The target is a GIY-YIG nuclease family protein from Bacteroidota, possibly just one domain of it. The binder is a nanobody, and its site is a patch of strands and loops rich in aromatic residues and lysines.

Target sequence: MFFVYILFSEKFDKYYVGQTNDFTDRLKRHNDGYDGFTKPYRPWIKALVLEKQTRAEAMELERKLKNLSKQRLIAFISKYRVE

Starting nanobody: EVQLLESGGGEVQPGGSLRLSCAASGFTFSSYDMSWYRQAPGKQREWVSVIDSGGVTDYAESVKGRFTISRDNAKNTLYLQMSSLRAEDTAVYYCARIDLPGSGRPSASWGQGTLVTVKP

Every structure and binding effect here is a computational prediction, with no experiment behind it. Numbering runs sequentially along each chain rather than by an antibody scheme.

At the start, CDR1 meets target K14 and Y41, CDR2 covers target K11 and F12, and CDR3 lies across target Y16, F37 and Y41. Each mutant is made from and compared with the parent sequence, meaning the best design so far.

The first mutant is V56K/P106F. In CDR2, V56 rests against target K11 and F12, while P106 in CDR3 touches target Y16 and F37. The pair scores above the starting design and becomes the parent sequence. K56 stays on target F12, and F106 adds target Y41 and W44 to the proline's contacts, though binder P101 loses target Y16. The ring plausibly fills this aromatic cluster better, but neither edit is tested alone.

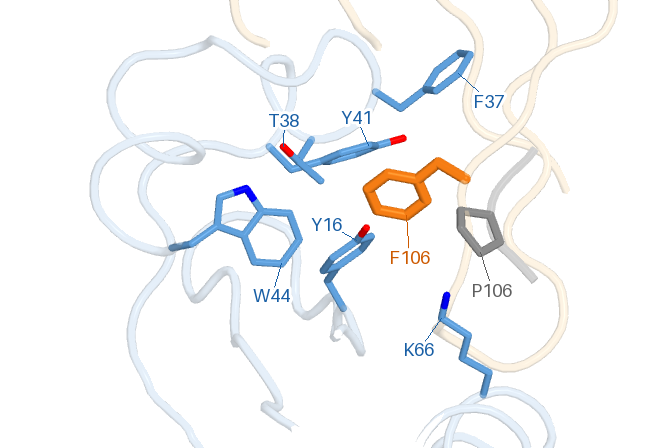
P106F beside target Y16, F37, Y41 and W44, with the old side chain gray, the new one orange and target residues blue. Throughout, dashed lines are the polar contacts of just the one model drawn; some don't hold up in repeat predictions, and the text doesn't count them.

G102K/S107R puts two positive charges into CDR3, where G102 grazes target L65, K66 and L68, and S107 grazes target F37. This mutant is predicted to bind far more weakly. It has no reliable pose, so crowding or repulsion near the target's lysines is only a guess.

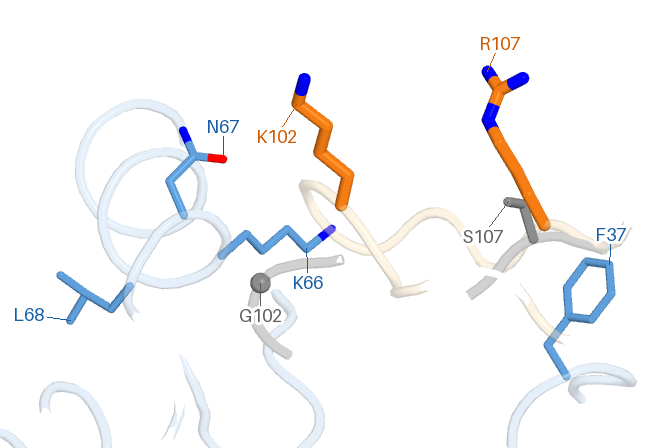
G102K/S107R overlaid on the parent pose, near target F37, K66 and L68.

In S103F/F106P, the CDR3 serine being replaced lightly touches target Y15, Y16, L68, K70 and L73, and F106 sits in the aromatic cluster. The result is a poorer predicted binder. F103 only brushes target K66, and P106 gives up target Y41 and W44. Lost packing, added bulk or both could be responsible.

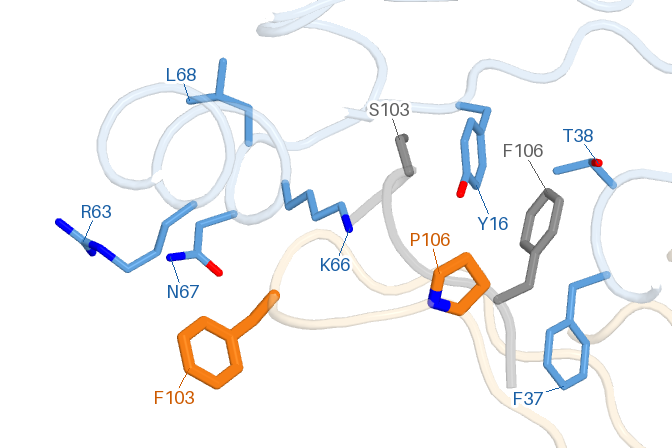
S103F/F106P with target Y16, F37, K66 and L68.

D33E lengthens a CDR1 aspartate that forms a salt bridge with target K14 and both hydrogen-bonds to and lies against target Y41. The edit is predicted to be severely damaging, and no dependable pose emerges. Since the charge is unchanged, this position probably needs aspartate's shorter reach to serve both partners.

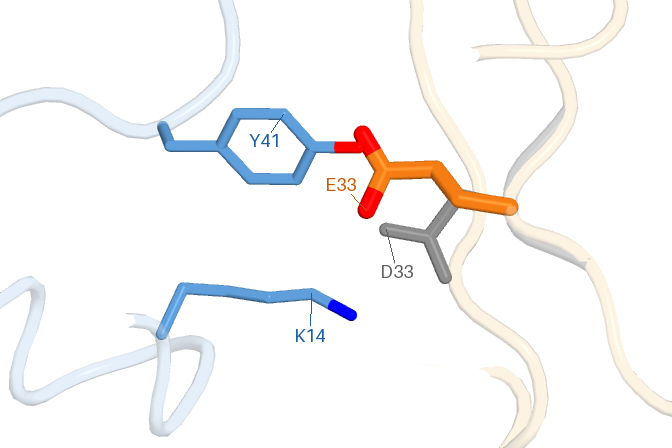
D33E overlaid on the parent pose, with target K14 and Y41.

Next comes D52M/G104W. D52 in CDR2 leans on target F12, and G104 in CDR3 skims target Y16, V17 and K66. The mutant scores far below the parent sequence and cannot be placed with confidence. Tryptophan may not fit where glycine does, although the methionine could also be at fault.

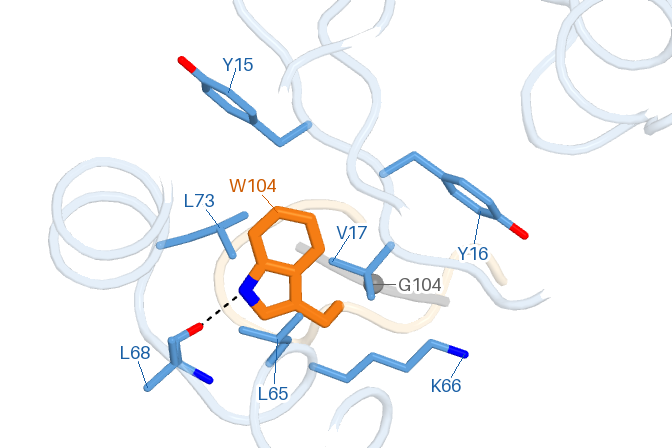
G104W among target Y16, V17, K66 and L68.

S103T adds a methyl group to the serine lying loosely by target Y15, Y16, L68, K70 and L73. It is predicted to be harmless but no better, so the parent sequence stays. Threonine makes similarly faint contacts, now with target V17, L65, K66 and L68, which may be why little changes.

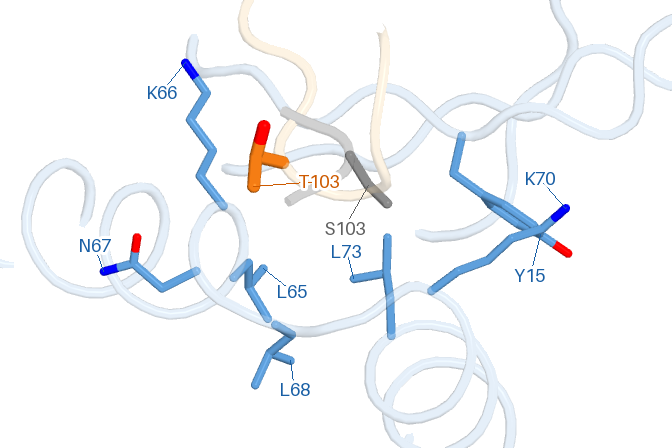
S103T near target Y15, L65, K66 and L68.

D58S/F106P removes a CDR2 carboxylate next to target F12, along with the ring contacting target Y16, F37, Y41 and W44. It scores about level with the parent sequence and is not kept. S58 still touches target F12, while P106 reaches only target Y16 and F37. Either losing the charge offsets the lost packing, or the ring matters less than its contacts suggest.

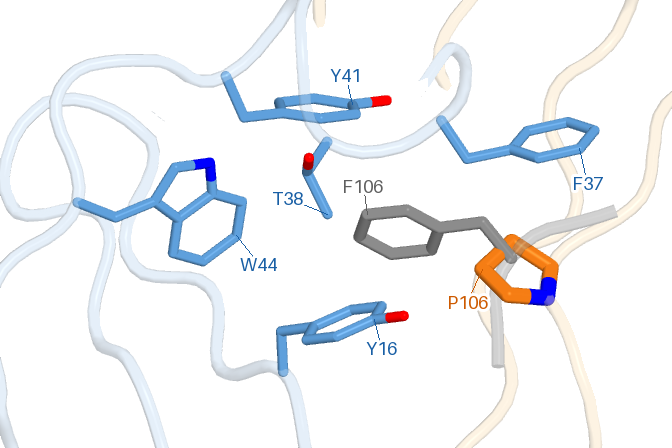
F106P with target Y16, F37, Y41 and W44.

D33S/L100R alters two neighbors of target K14: D33, which also holds target Y41, and L100 in CDR3. The combination is predicted to be very harmful and yields no trustworthy pose. Removing an acid and adding a base beside a lysine is likely unfavorable, though the two effects cannot be separated.

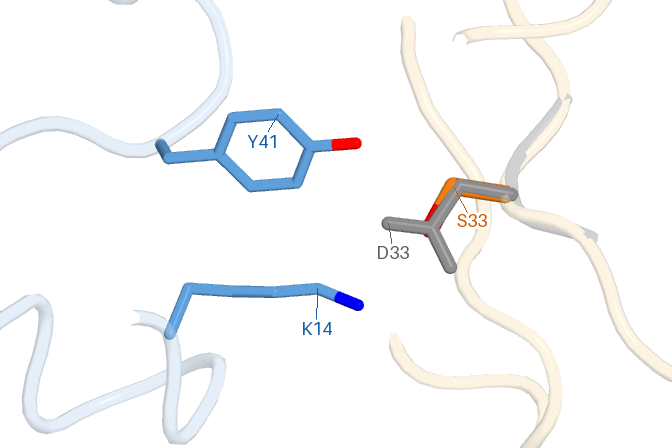
D33S overlaid on the parent pose, beside target K14 and Y41.

D58N swaps the aspartate against target F12 for its neutral amide. This mutant is predicted to bind more tightly and becomes the parent sequence. N58 keeps that contact and hydrogen-bonds to the backbone of target P40 and R42, while binder G104 gains a backbone hydrogen bond with target Y15. The likely reason is that an amide can donate hydrogen bonds to backbone carbonyls, which a carboxylate cannot.

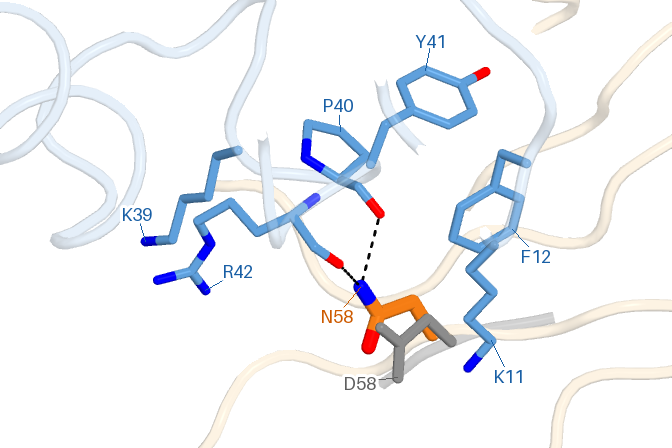
D58N with target F12, P40 and R42.

With D33R/D52M, the binder's partner for target K14 and Y41 reverses its charge, and the aspartate on target F12 turns hydrophobic. It is a much poorer predicted binder, with no settled pose. Arginine would be expected to repel target K14, but D52M may contribute too.

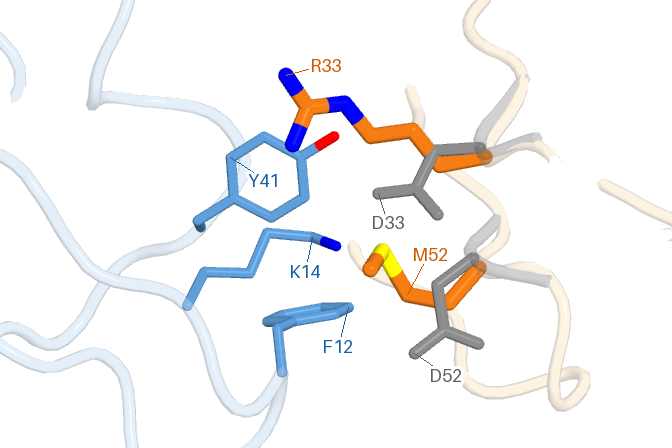
D33R/D52M overlaid on the parent pose, with target F12, K14 and Y41.

K56I replaces a lysine that now lies against target K11 and F12. The edit is predicted to be tolerated, without gain, and K56 stays. Isoleucine touches the same residues, although binder G104 loses its bond to target Y15. Position 56 seems to supply packing more than a particular charge.

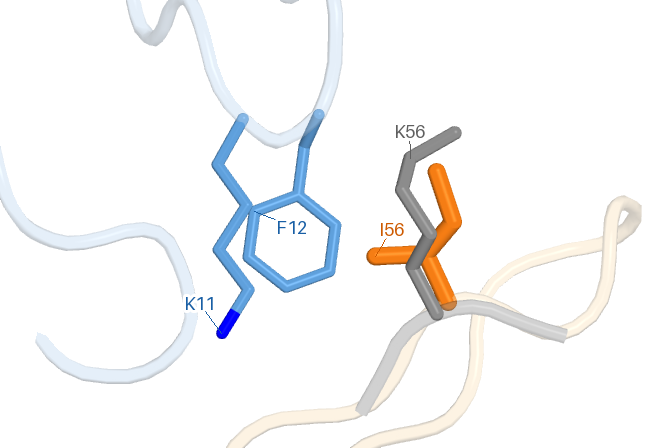
K56I against target K11 and F12.

S103G/S107D returns to CDR3. In the current parent sequence, S103 rests on target K66 and hydrogen-bonds to the backbone of target K66 and L68, while S107 has no steady partner. The pair is predicted to be advantageous, and both edits are carried forward. G103 makes a backbone-to-backbone hydrogen bond with target L68, binder G104 switches its own from target Y15 to V17, and D107 just grazes target F37. Glycine's flexibility may let the loop settle against the target's main chain, and an acid may suit this lysine-rich site, but the credit cannot be divided.

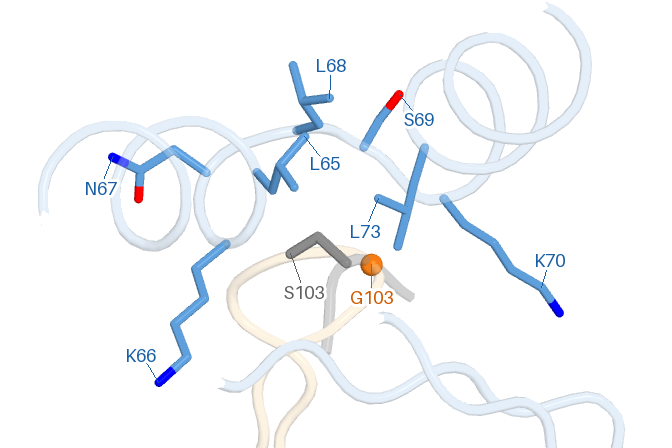
S103G beside target K66, N67 and L68.

G103L/G104I gives hydrophobic side chains to the glycines bonded to target L68 and V17. It scores far below the parent sequence. Both backbone bonds disappear, leaving L103 faintly touching target L68 and I104 faintly touching target K66. Binder Y37, I98 and R105 also lose their respective contacts with target G36, Y41 and K66, which suggests that bulk here displaces more than the loop tip.

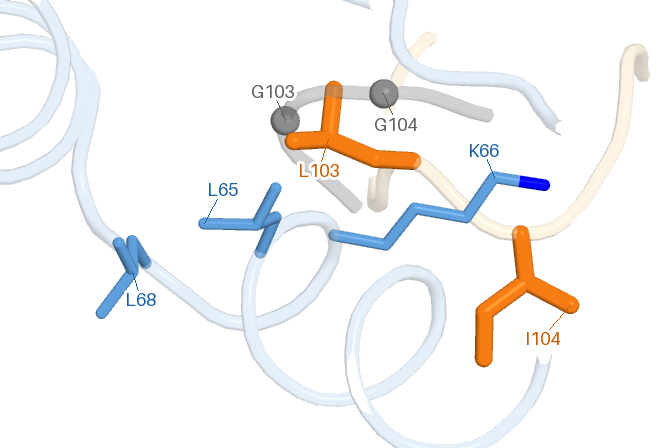
G103L/G104I near target L65, K66 and L68, with the parent binder overlaid on the mutant's pose.

N58D restores the acid where asparagine touches target F12 and bonds to the backbone of target P40 and R42. Predicted binding is far weaker. D58 stays on target F12 and gains a salt bridge with target K11, but the amide's hydrogen bonds vanish. Binder G103 trades target L68 for V17, and G104 loses its backbone bond. Binder K56 exchanges packing on target K11 for a bond to its backbone, and L100 picks up target Y41. Apparently these new contacts do not repay the lost hydrogen bonds.

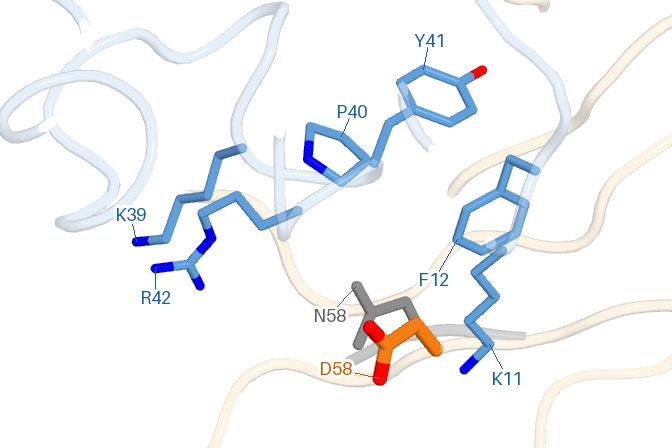
N58D with target K11, F12, P40 and R42.

D33G/F106M removes the side chain holding target K14 and Y41, and replaces the ring nestled among target K14, Y16, F37, Y41 and W44. Together the edits are predicted to be highly damaging, leaving no credible pose. Losing the salt bridge could be enough, so methionine's own effect is unknown.

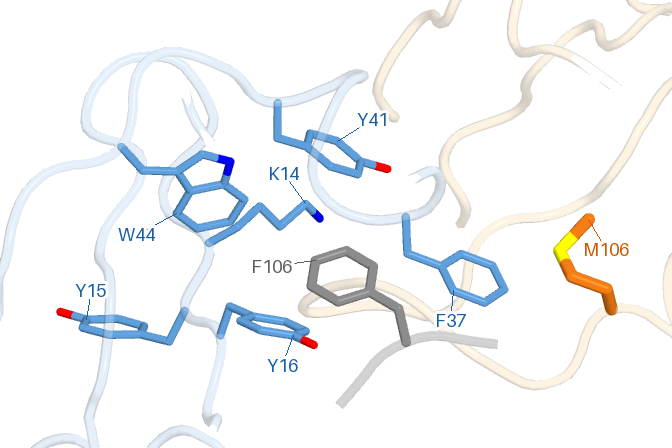
F106M overlaid on the parent pose, among target Y16, F37, Y41 and W44.

D52W/G104L enlarges both the aspartate on target F12 and the glycine bonded to target V17. This mutant is predicted to bind much more weakly. Its placement is too uncertain to read contacts from, but the result fits a lack of room at binder position 104, with position 52 again a possible contributor.

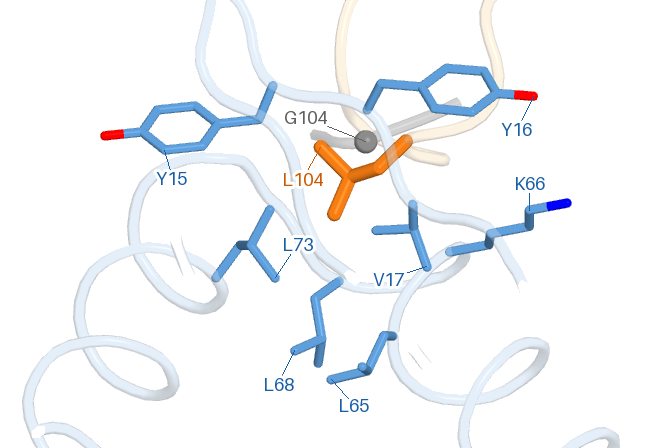
G104L among target Y15, Y16, V17 and L68.

In N58I/I98H, the edits fall on the asparagine contacting target F12, P40 and R42 and on a CDR3 isoleucine lying against target Y41. The mutant scores far below the parent sequence, without a reliable pose. Isoleucine cannot make the amide's hydrogen bonds, and the more polar histidine may pack less well on the tyrosine.

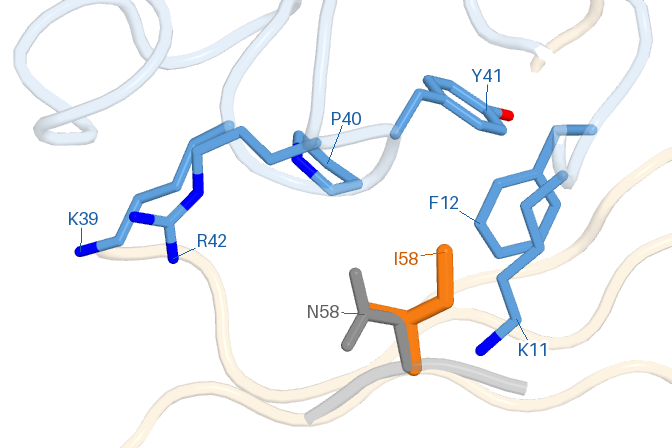
N58I overlaid on the parent pose, near target F12, P40 and R42.

N58S/R105E shortens that same asparagine and reverses the charge of a CDR3 arginine resting on target K66. It is a far poorer predicted binder. S58 keeps only target F12, E105 scarcely reaches target K66, and binder G103 and G104 lose their bonds to target L68 and V17. Serine is probably too short to stand in for the amide, and placing an acid near a lysine produces no salt bridge here.

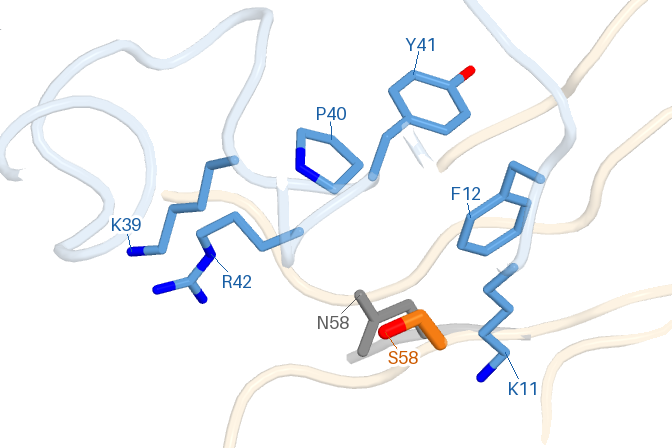
N58S with target F12, P40 and R42.

The best design overall is V56K/D58N/S103G/P106F/S107D, which is predicted to bind far more tightly than the starting nanobody.

Final sequence: EVQLLESGGGEVQPGGSLRLSCAASGFTFSSYDMSWYRQAPGKQREWVSVIDSGGKTNYAESVKGRFTISRDNAKNTLYLQMSSLRAEDTAVYYCARIDLPGGGRFDASWGQGTLVTVKP

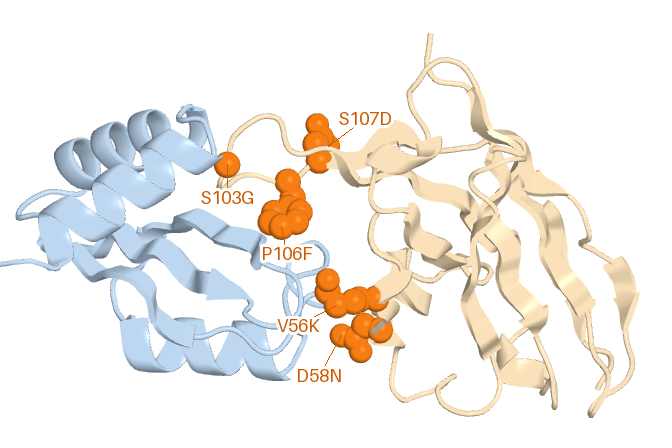
The whole final complex, with the target pale blue, the binder pale orange and side chains that differ from the start as orange spheres.

For this target, the predictions most clearly favor two precisely fitted polar side chains, each supported by single edits. Binder position 33 wants aspartate for target K14 and Y41, where even glutamate fares badly. Position 58 wants asparagine for the backbone of target P40 and R42, in preference to an acid that can pair with target K11.

In CDR3, the models favor glycines at 103 and 104, bonding to the main chain of target L68 and V17, and phenylalanine at 106 in the aromatic cluster, though that evidence comes from paired edits. Binder W47, V50, I98 and L100 supply the surrounding packing, and position 56 accepts lysine or isoleucine.

The predictions argue against replacing binder D33 or N58, and against large side chains at 103 and 104. With less certainty about the individual edits, they also discourage bulky hydrophobic residues at 52 and extra positive charge in CDR3.